# Editing a helical minibinder against a bacterial GAF domain

The target is a GAF domain-containing protein from *Couchioplanes caeruleus*, possibly just one domain of the full protein.

Target sequence: MHLLLGAAAAAPSDADMLELGLSQAIAATGAGSAVLGTLRDRSTLDLAMVTEGGGRISRCGALRVGPRYPLTDAIARERPVWLSSAAEIAAAYPTAGGLWGRAFAAVPVMVRGVPMGAIGVIHDEGGHLFTAAQRTCLRAVADICALVMAYRQAVGVDRPMPPLGHRYAAHEAGR

The site combined strand residues, including L47, M49, T51 and S58 to L63, with a glycine-rich loop from E52 to I57 and a second loop carrying L99 and W100. The binder was a 64-residue miniprotein that faced it with two helices.

Starting binder: MSPELVYRARGLVKKVKFVKFMLKEHDPDYPNGVIQDLIDEFAELYGLSPETTQEVIEFVEENL

Modelled complex:
Amino acid sequence: MHLLLGAAAAAPSDADMLELGLSQAIAATGAGSAVLGTLRDRSTLDLAMVTEGGGRISRCGALRVGPRYPLTDAIARERPVWLSSAAEIAAAYPTAGGLWGRAFAAVPVMVRGVPMGAIGVIHDEGGHLFTAAQRTCLRAVADICALVMAYRQAVGVDRPMPPLGHRYAAHEAGR
Amino acid sequence: MSPELVYRARGLVKKVKFVKFMLKEHDPDYPNGVIQDLIDEFAELYGLSPETTQEVIEFVEENL
């Protein structure tokens, strides 16, 4: 039994890397919040959110994959979504409701050509033009998330993406 | 509540708004405990007493 050798390598750094990546997406774009969607299966996307000022990354429920919402549409189409105004969002996603903001961007998280999820940023206050530098930053954040997900697969972690802290892992396991 | 806690609680409001919209609009089977989990996570992160946690709950409700 080599429990002592493995204890220091427990995956709290996975949650820290995801939280850092989403926080950098907020900082680079000026968004009020960022979301990470992680595919549980082909139809269900588990959601986590970071907000400006709001502390650590938090689980915020789940969505069905499909074209109804810009985040899930980015996964289904395997392409980024760039929406610079409330009018663009309403035109492209008429049944999505208002909480995707007044500007929204999503980038799918791709591992070896396969979607594993998506990230997104939500601008609540007004329109926003996503510059080439901002698009590059969001793609880099998606790539960081992809590396975390690929690493977890390679080391045989078969749990859902951790709830981003020790206490959430305990609650998730006992549900 | 201190000014720093108010700033942090505004971030919590954004998360709760997102979850409540999803519950209302898109998923009647969405777990009811998700909002309570957000509040519990916030209280634990900042080491809040039960009394201060109740102040945060009231702040969130006032700002939805």

All structures here were predicted, and the binding outcomes were computed from them, not measured. Each step was made on, and compared with, the current lead.

## Step 1: M22I + D37R

This pair was predicted to be helpful and became the current lead. In the binder's first helix, M22 had rested against target L63 and W100, whereas the branched I22 met L47, G61 and L63. In the second helix, D37 had lacked a steady partner, but R37 hydrogen-bonded to the backbone of target R59 despite their like charges. Either edit could have supplied the gain.

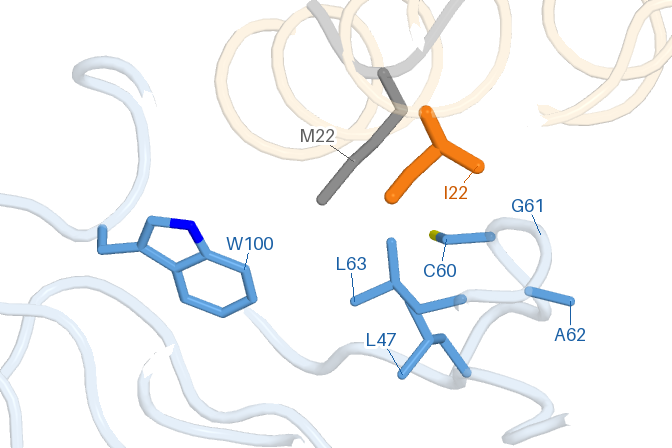
M22I near target L47, G61, L63 and W100, with the old side chain gray, the new one orange and target residues blue. Throughout, dashed lines are the polar contacts of just the one model drawn; a bond that most other predictions lack is treated as absent in the text.

## Step 2: K15Q + Y46F

Computed binding fell sharply. The binder's K15, in the first helix, had lain along target M49, T51, S58 and C60, hydrogen-bonding to S58 and the backbone of G54 and R56. Shorter, uncharged Q15 kept only the packing against M49 and T51. Position 46 just grazed the glycine-rich loop either way, making the lost lysine the likelier cause.

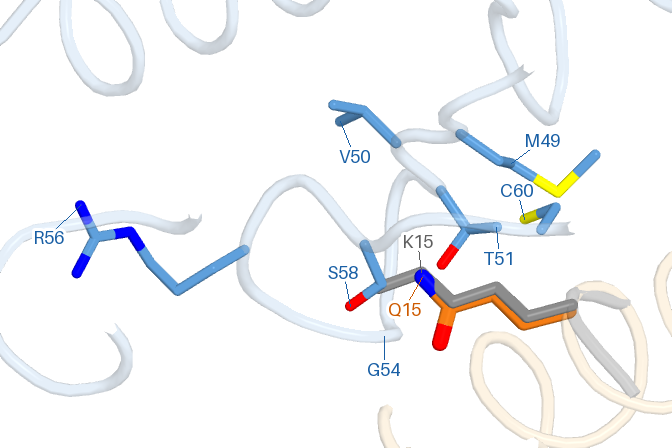
K15Q with target M49, T51, G54, R56, S58 and C60.

## Step 3: G33R + L45Q

These second-helix edits were predicted to be neutral and were not kept. Position 33 had no lasting target contact in either form. L45 had leaned on target G55 and R56; Q45 stayed against G55 and hydrogen-bonded to the R56 backbone, perhaps an even trade.

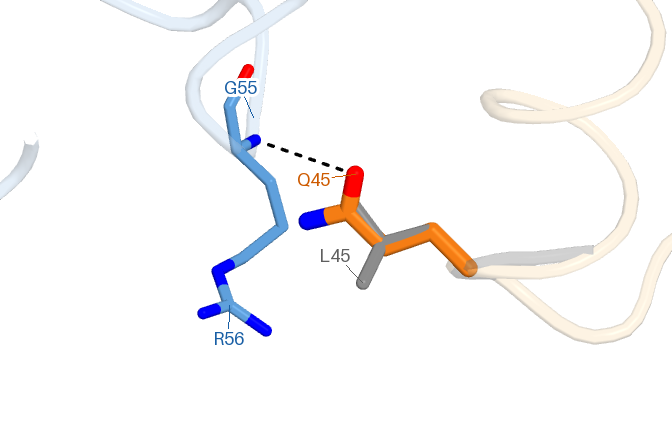
L45Q beside target G55 and R56, with the old binder laid onto the new pose.

## Step 4: Y7K

The predicted effect was negative. Early in the first helix, Y7 had covered target E52 and G53, while K7 only brushed E52 despite its opposite charge. The backbone hydrogen bond from binder G11 to target T51 also disappeared. Binder K14 gained contacts, including a salt bridge to target D124, but these apparently did not compensate.

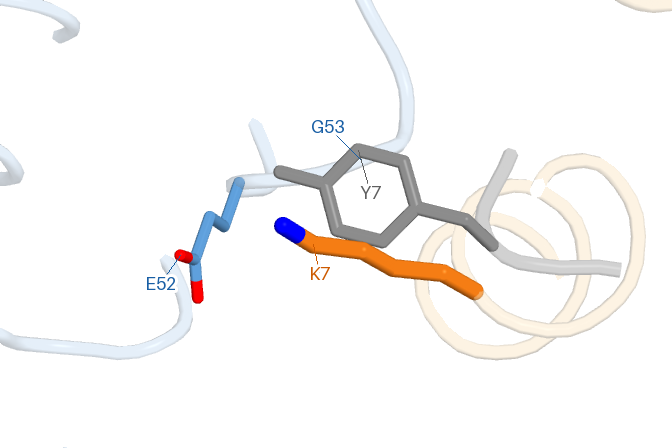
Y7K next to target E52 and G53.

## Step 5: K15L + Y46W

This variant was predicted to bind far more weakly. L15 touched target M49 and S58 but could make none of lysine's side-chain hydrogen bonds. W46 merely skimmed G54, and the binder shifted. Neither edit was isolated, but both large losses involved K15, suggesting that the loop's backbone oxygens favor a long, positively charged donor.

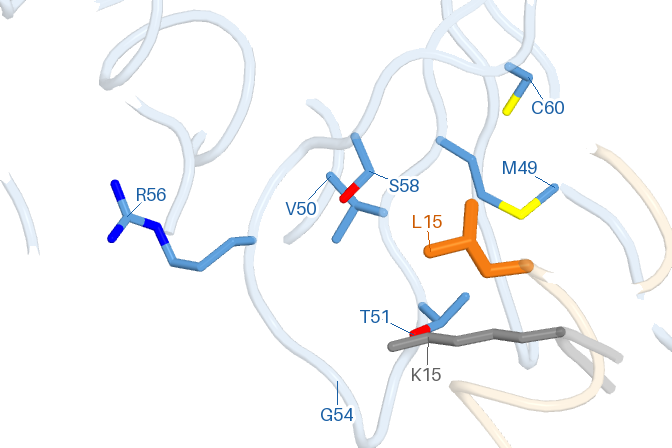
K15L with target M49, T51, G54, R56, S58 and C60.

## Step 6: I22Y + R37E

The combination was predicted to be harmful. Y22 gave up isoleucine's contacts with target L47 and G61, kept L63, and reached Y69 and W100, hydrogen-bonding to the latter. E37 formed no stable salt bridge with target R59, and the backbone bond made by R37 was gone. The ring's bulk, the lost bond or both may have mattered.

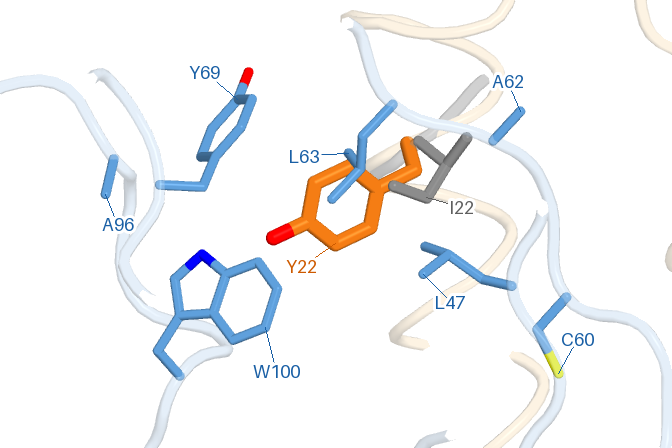
I22Y among target L47, L63, Y69 and W100.

## Step 7: P31V

Computed binding went up, and V31 was carried forward. Neither side chain steadily touched the target, so the effect was presumably indirect; replacing proline may have altered the start of the second helix. The pose moved, bringing binder F18 against target C60 and F21 against G97, while H26 left target L63 and Y69.

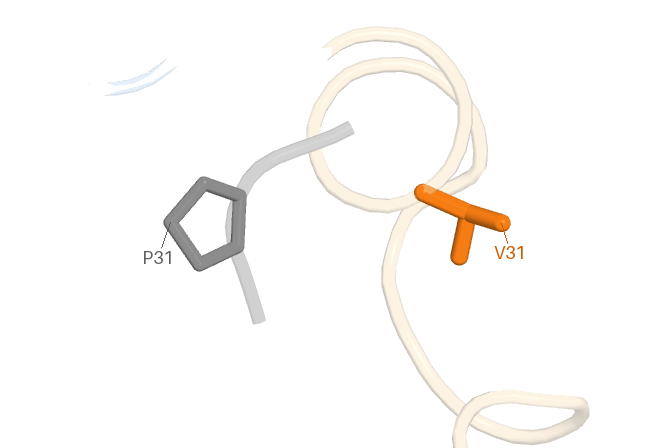
P31V with the old binder laid onto the new pose and no target residue close enough to draw.

## Step 8: Y30E + L38F

Predicted binding hardly changed, so the current lead stayed. Position 30 had no steady partner before or after. In the second helix, F38 pressed against target S58, R59 and C60, which L38 had only grazed, yet the fuller contact brought the pair no advantage.

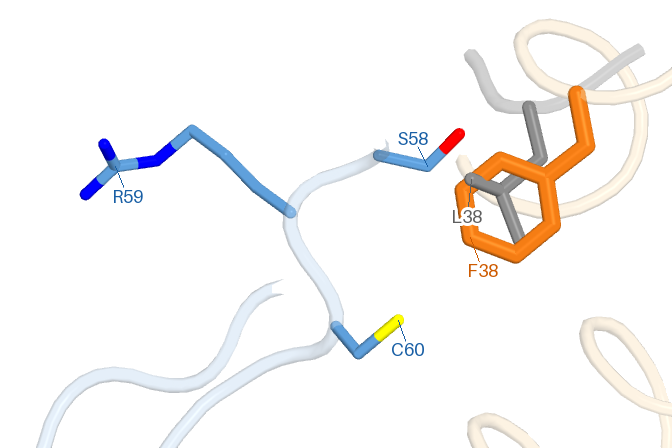
L38F alongside target S58, R59 and C60.

## Step 9: K14W + Y30H

These edits were predicted to be deleterious. First-helix K14 had touched target T51 and formed a salt bridge with D124. W14 lay against both and against L99, but could not pair with the charge, and binder F18 lost target C60. Position 30 remained out of steady contact, so tryptophan was the likelier cause.

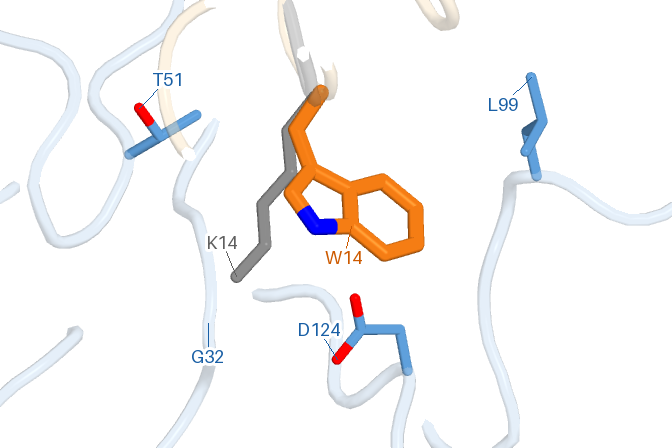
K14W near target T51, L99 and D124.

## Step 10: R8E + I22T

The pair was predicted to be harmless but offered no gain and was set aside. First-helix R8 had barely reached the glycine-rich loop, whereas E8 hydrogen-bonded to the backbone of target G54. The smaller, more polar T22 kept target L63 but lost L47. A gain and a loss may have cancelled.

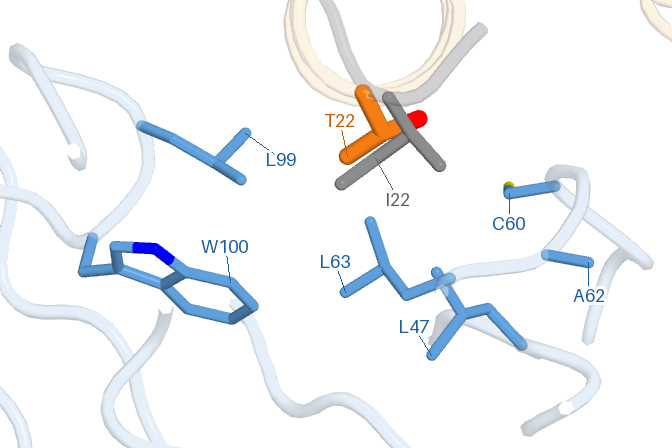
I22T near target L47, L63, L99 and W100.

## Step 11: K17L + L38K

Computed binding went down. First-helix L17 settled against target L99, which K17 had only brushed, and K38 replaced leucine's light contacts with a hydrogen bond to the R59 backbone. Both looked reasonable locally. However, the pose shifted and binder K15 and F21 lost packing against target S58 and G97, respectively, which may have outweighed them.

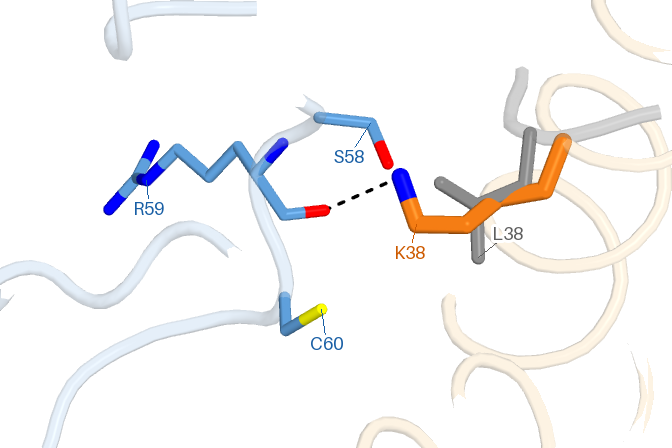
L38K alongside target S58, R59 and C60.

## Step 12: F21G + L45Q

The predicted effect was positive, and both edits entered the current lead. First-helix F21 had rested on target G97 and L99; G21 scarcely reached L99. Q45 retained leucine's contacts with G55 and R56 and added a hydrogen bond to the R56 backbone. Since L45Q had been part of a neutral pair earlier, removing the ring may have allowed a better fit. The pose did shift, but neither edit was tested alone.

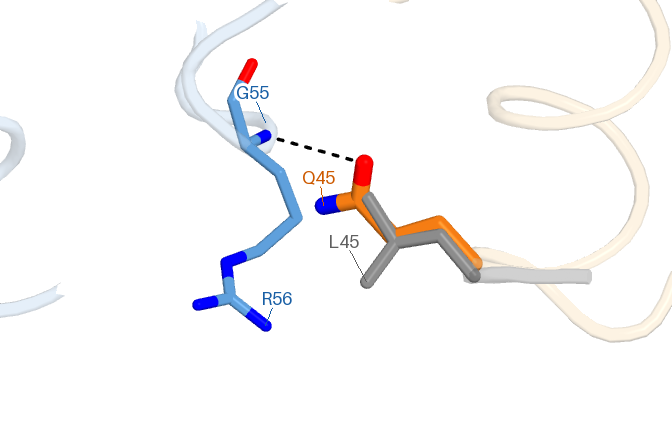
L45Q beside target G55 and R56.

## Step 13: R10K + G33R

These edits were predicted to be neutral and were dropped. Neither position 10 in the first helix nor 33 in the second held a target contact before or after, consistent with their indifference.

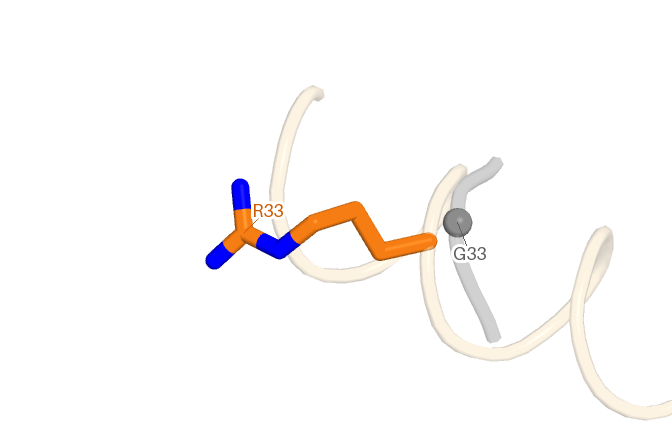
G33R, with no target residue close enough to draw.

## Step 14: L38I + Q45W

This variant was predicted to bind more tightly and took over as the current lead. I38 sat against target S58, where leucine had been marginal. W45 lost glutamine's hydrogen bond but still covered G55 and R56, and a broad ring plausibly suits such exposed backbone. Binder G11 regained its bond to target T51, and R37 no longer crowded the like charge of target R59. The edits' separate contributions remained unknown.

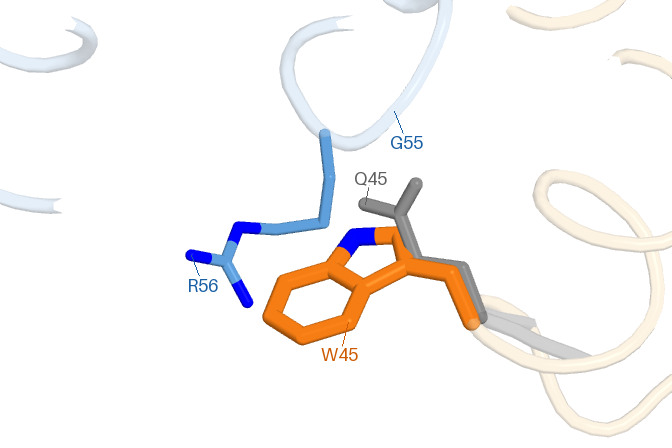
Q45W against target G55 and R56.

## Step 15: E41N

Computed binding stayed about level, and the edit was not kept. Second-helix E41 had hydrogen-bonded to target S58, while the shorter N41 found no steady partner. Binder R37 also lost its bond to the target R59 backbone, suggesting that neither bond was essential here.

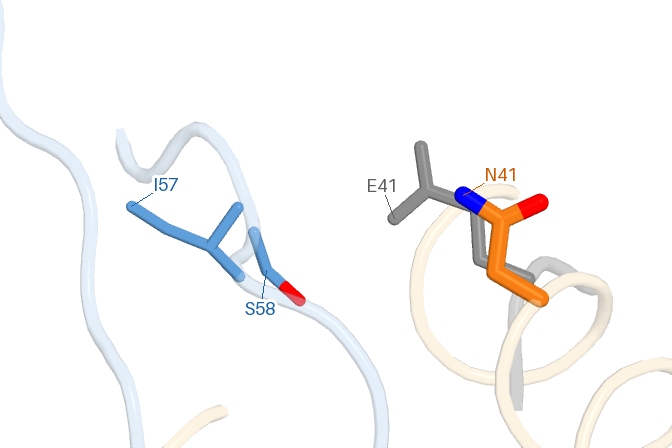
E41N near target I57 and S58.

## Step 16: V34A

The predicted effect was negligible, leaving the current lead in place. Second-helix V34 had only skimmed target R59, so shortening it to alanine removed little.

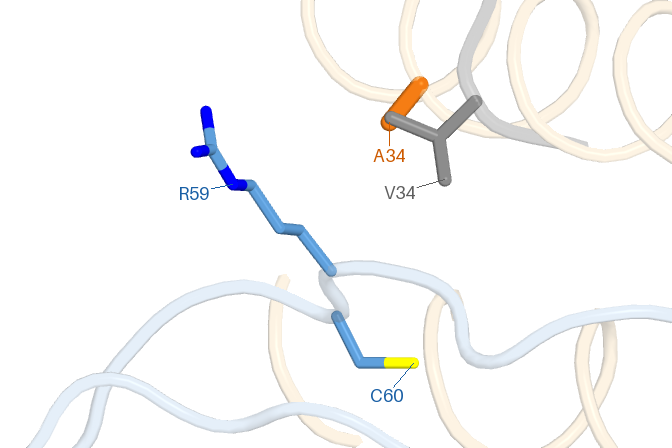
V34A near target R59 and C60.

## Step 17: Y7L + R8K

The pair was predicted to be harmless and was not adopted. L7 lost tyrosine's contacts with target E52 and G53, while K8 touched G53 as arginine had. The ring was thus dispensable in this setting, so its loss may not fully explain the earlier Y7K result.

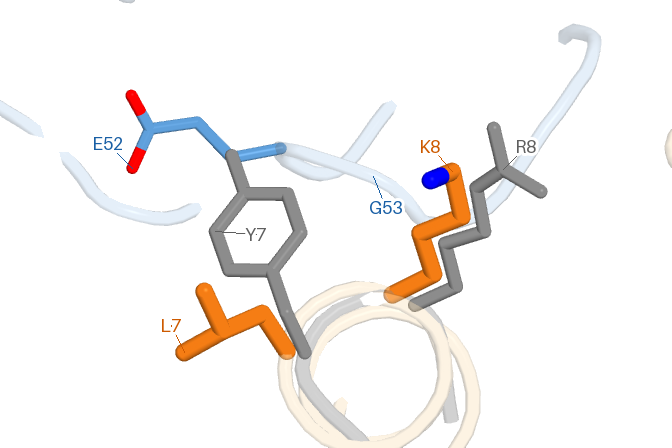
Y7L and R8K near target E52 and G53.

## Step 18: K24S + F42Y

Predicted binding was essentially unchanged, and the current lead stood. In the binder's connecting loop, S24 removed a positive charge near target R68. Second-helix Y42 lay against G54 just as phenylalanine had. Any relief from repulsion may have been offset as binder Y7 and E41 lost their contacts.

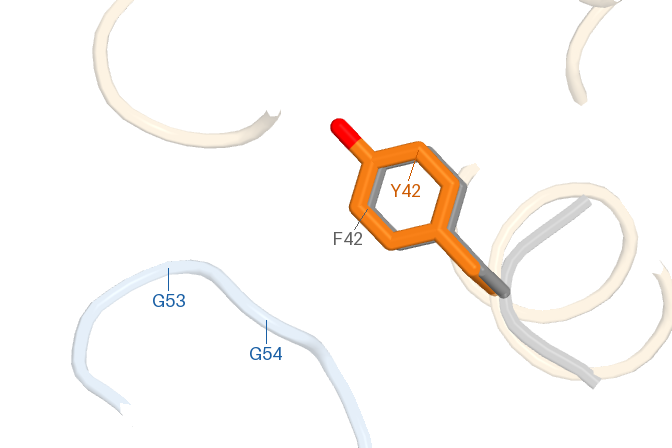
F42Y beside target G53 and G54.

## The best design

The design from step 14 was the best overall, carrying F21G + M22I + P31V + D37R + L38I + L45W. It was predicted to bind far more tightly than the starting binder, with a confidently modelled interface.

Final binder: MSPELVYRARGLVKKVKFVKGILKEHDPDYVNGVIQRIIDEFAEWYGLSPETTQEVIEFVEENL

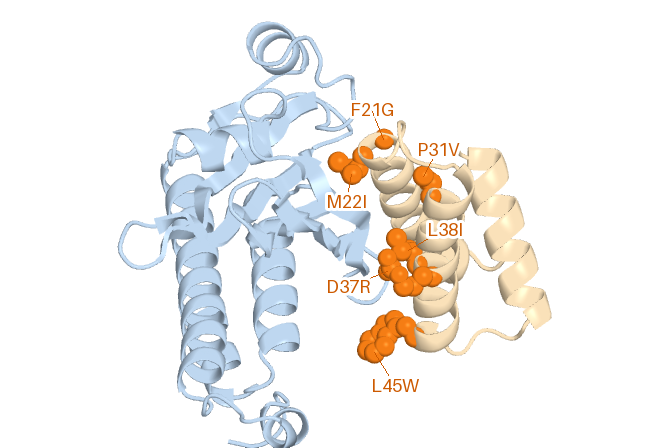
The final complex, with the target pale blue, the binder pale orange and side chains that differ from the start as orange spheres.

## What this target wants

Most clearly, the predictions favored lysine at binder position 15, hydrogen-bonding to target S58 and the G54 and R56 backbone. Nearby, binder F18 filled a hydrophobic patch including target L47, M49 and W100, and G11 bonded to target T51, though neither was varied.

The favored binder had a compact hydrophobic residue at 22 against target L47 and L63, and isoleucine at 38 against S58. Aromatics at 7, 42, 45 and 46 lined the glycine-rich loop, and arginine at 37 reached the R59 backbone. Glycine at 21 and valine at 31 may have helped through the pose. Except for V31, the accepted edits were supported only as pairs.

The predictions argued against lysine at 7 and, from paired edits, against glutamine or leucine at 15, tryptophan at 14, I22Y + R37E and K17L + L38K. Binder positions 10, 33, 34 and 41 tolerated the changes tried, and extra contacts alone did not reliably raise computed binding.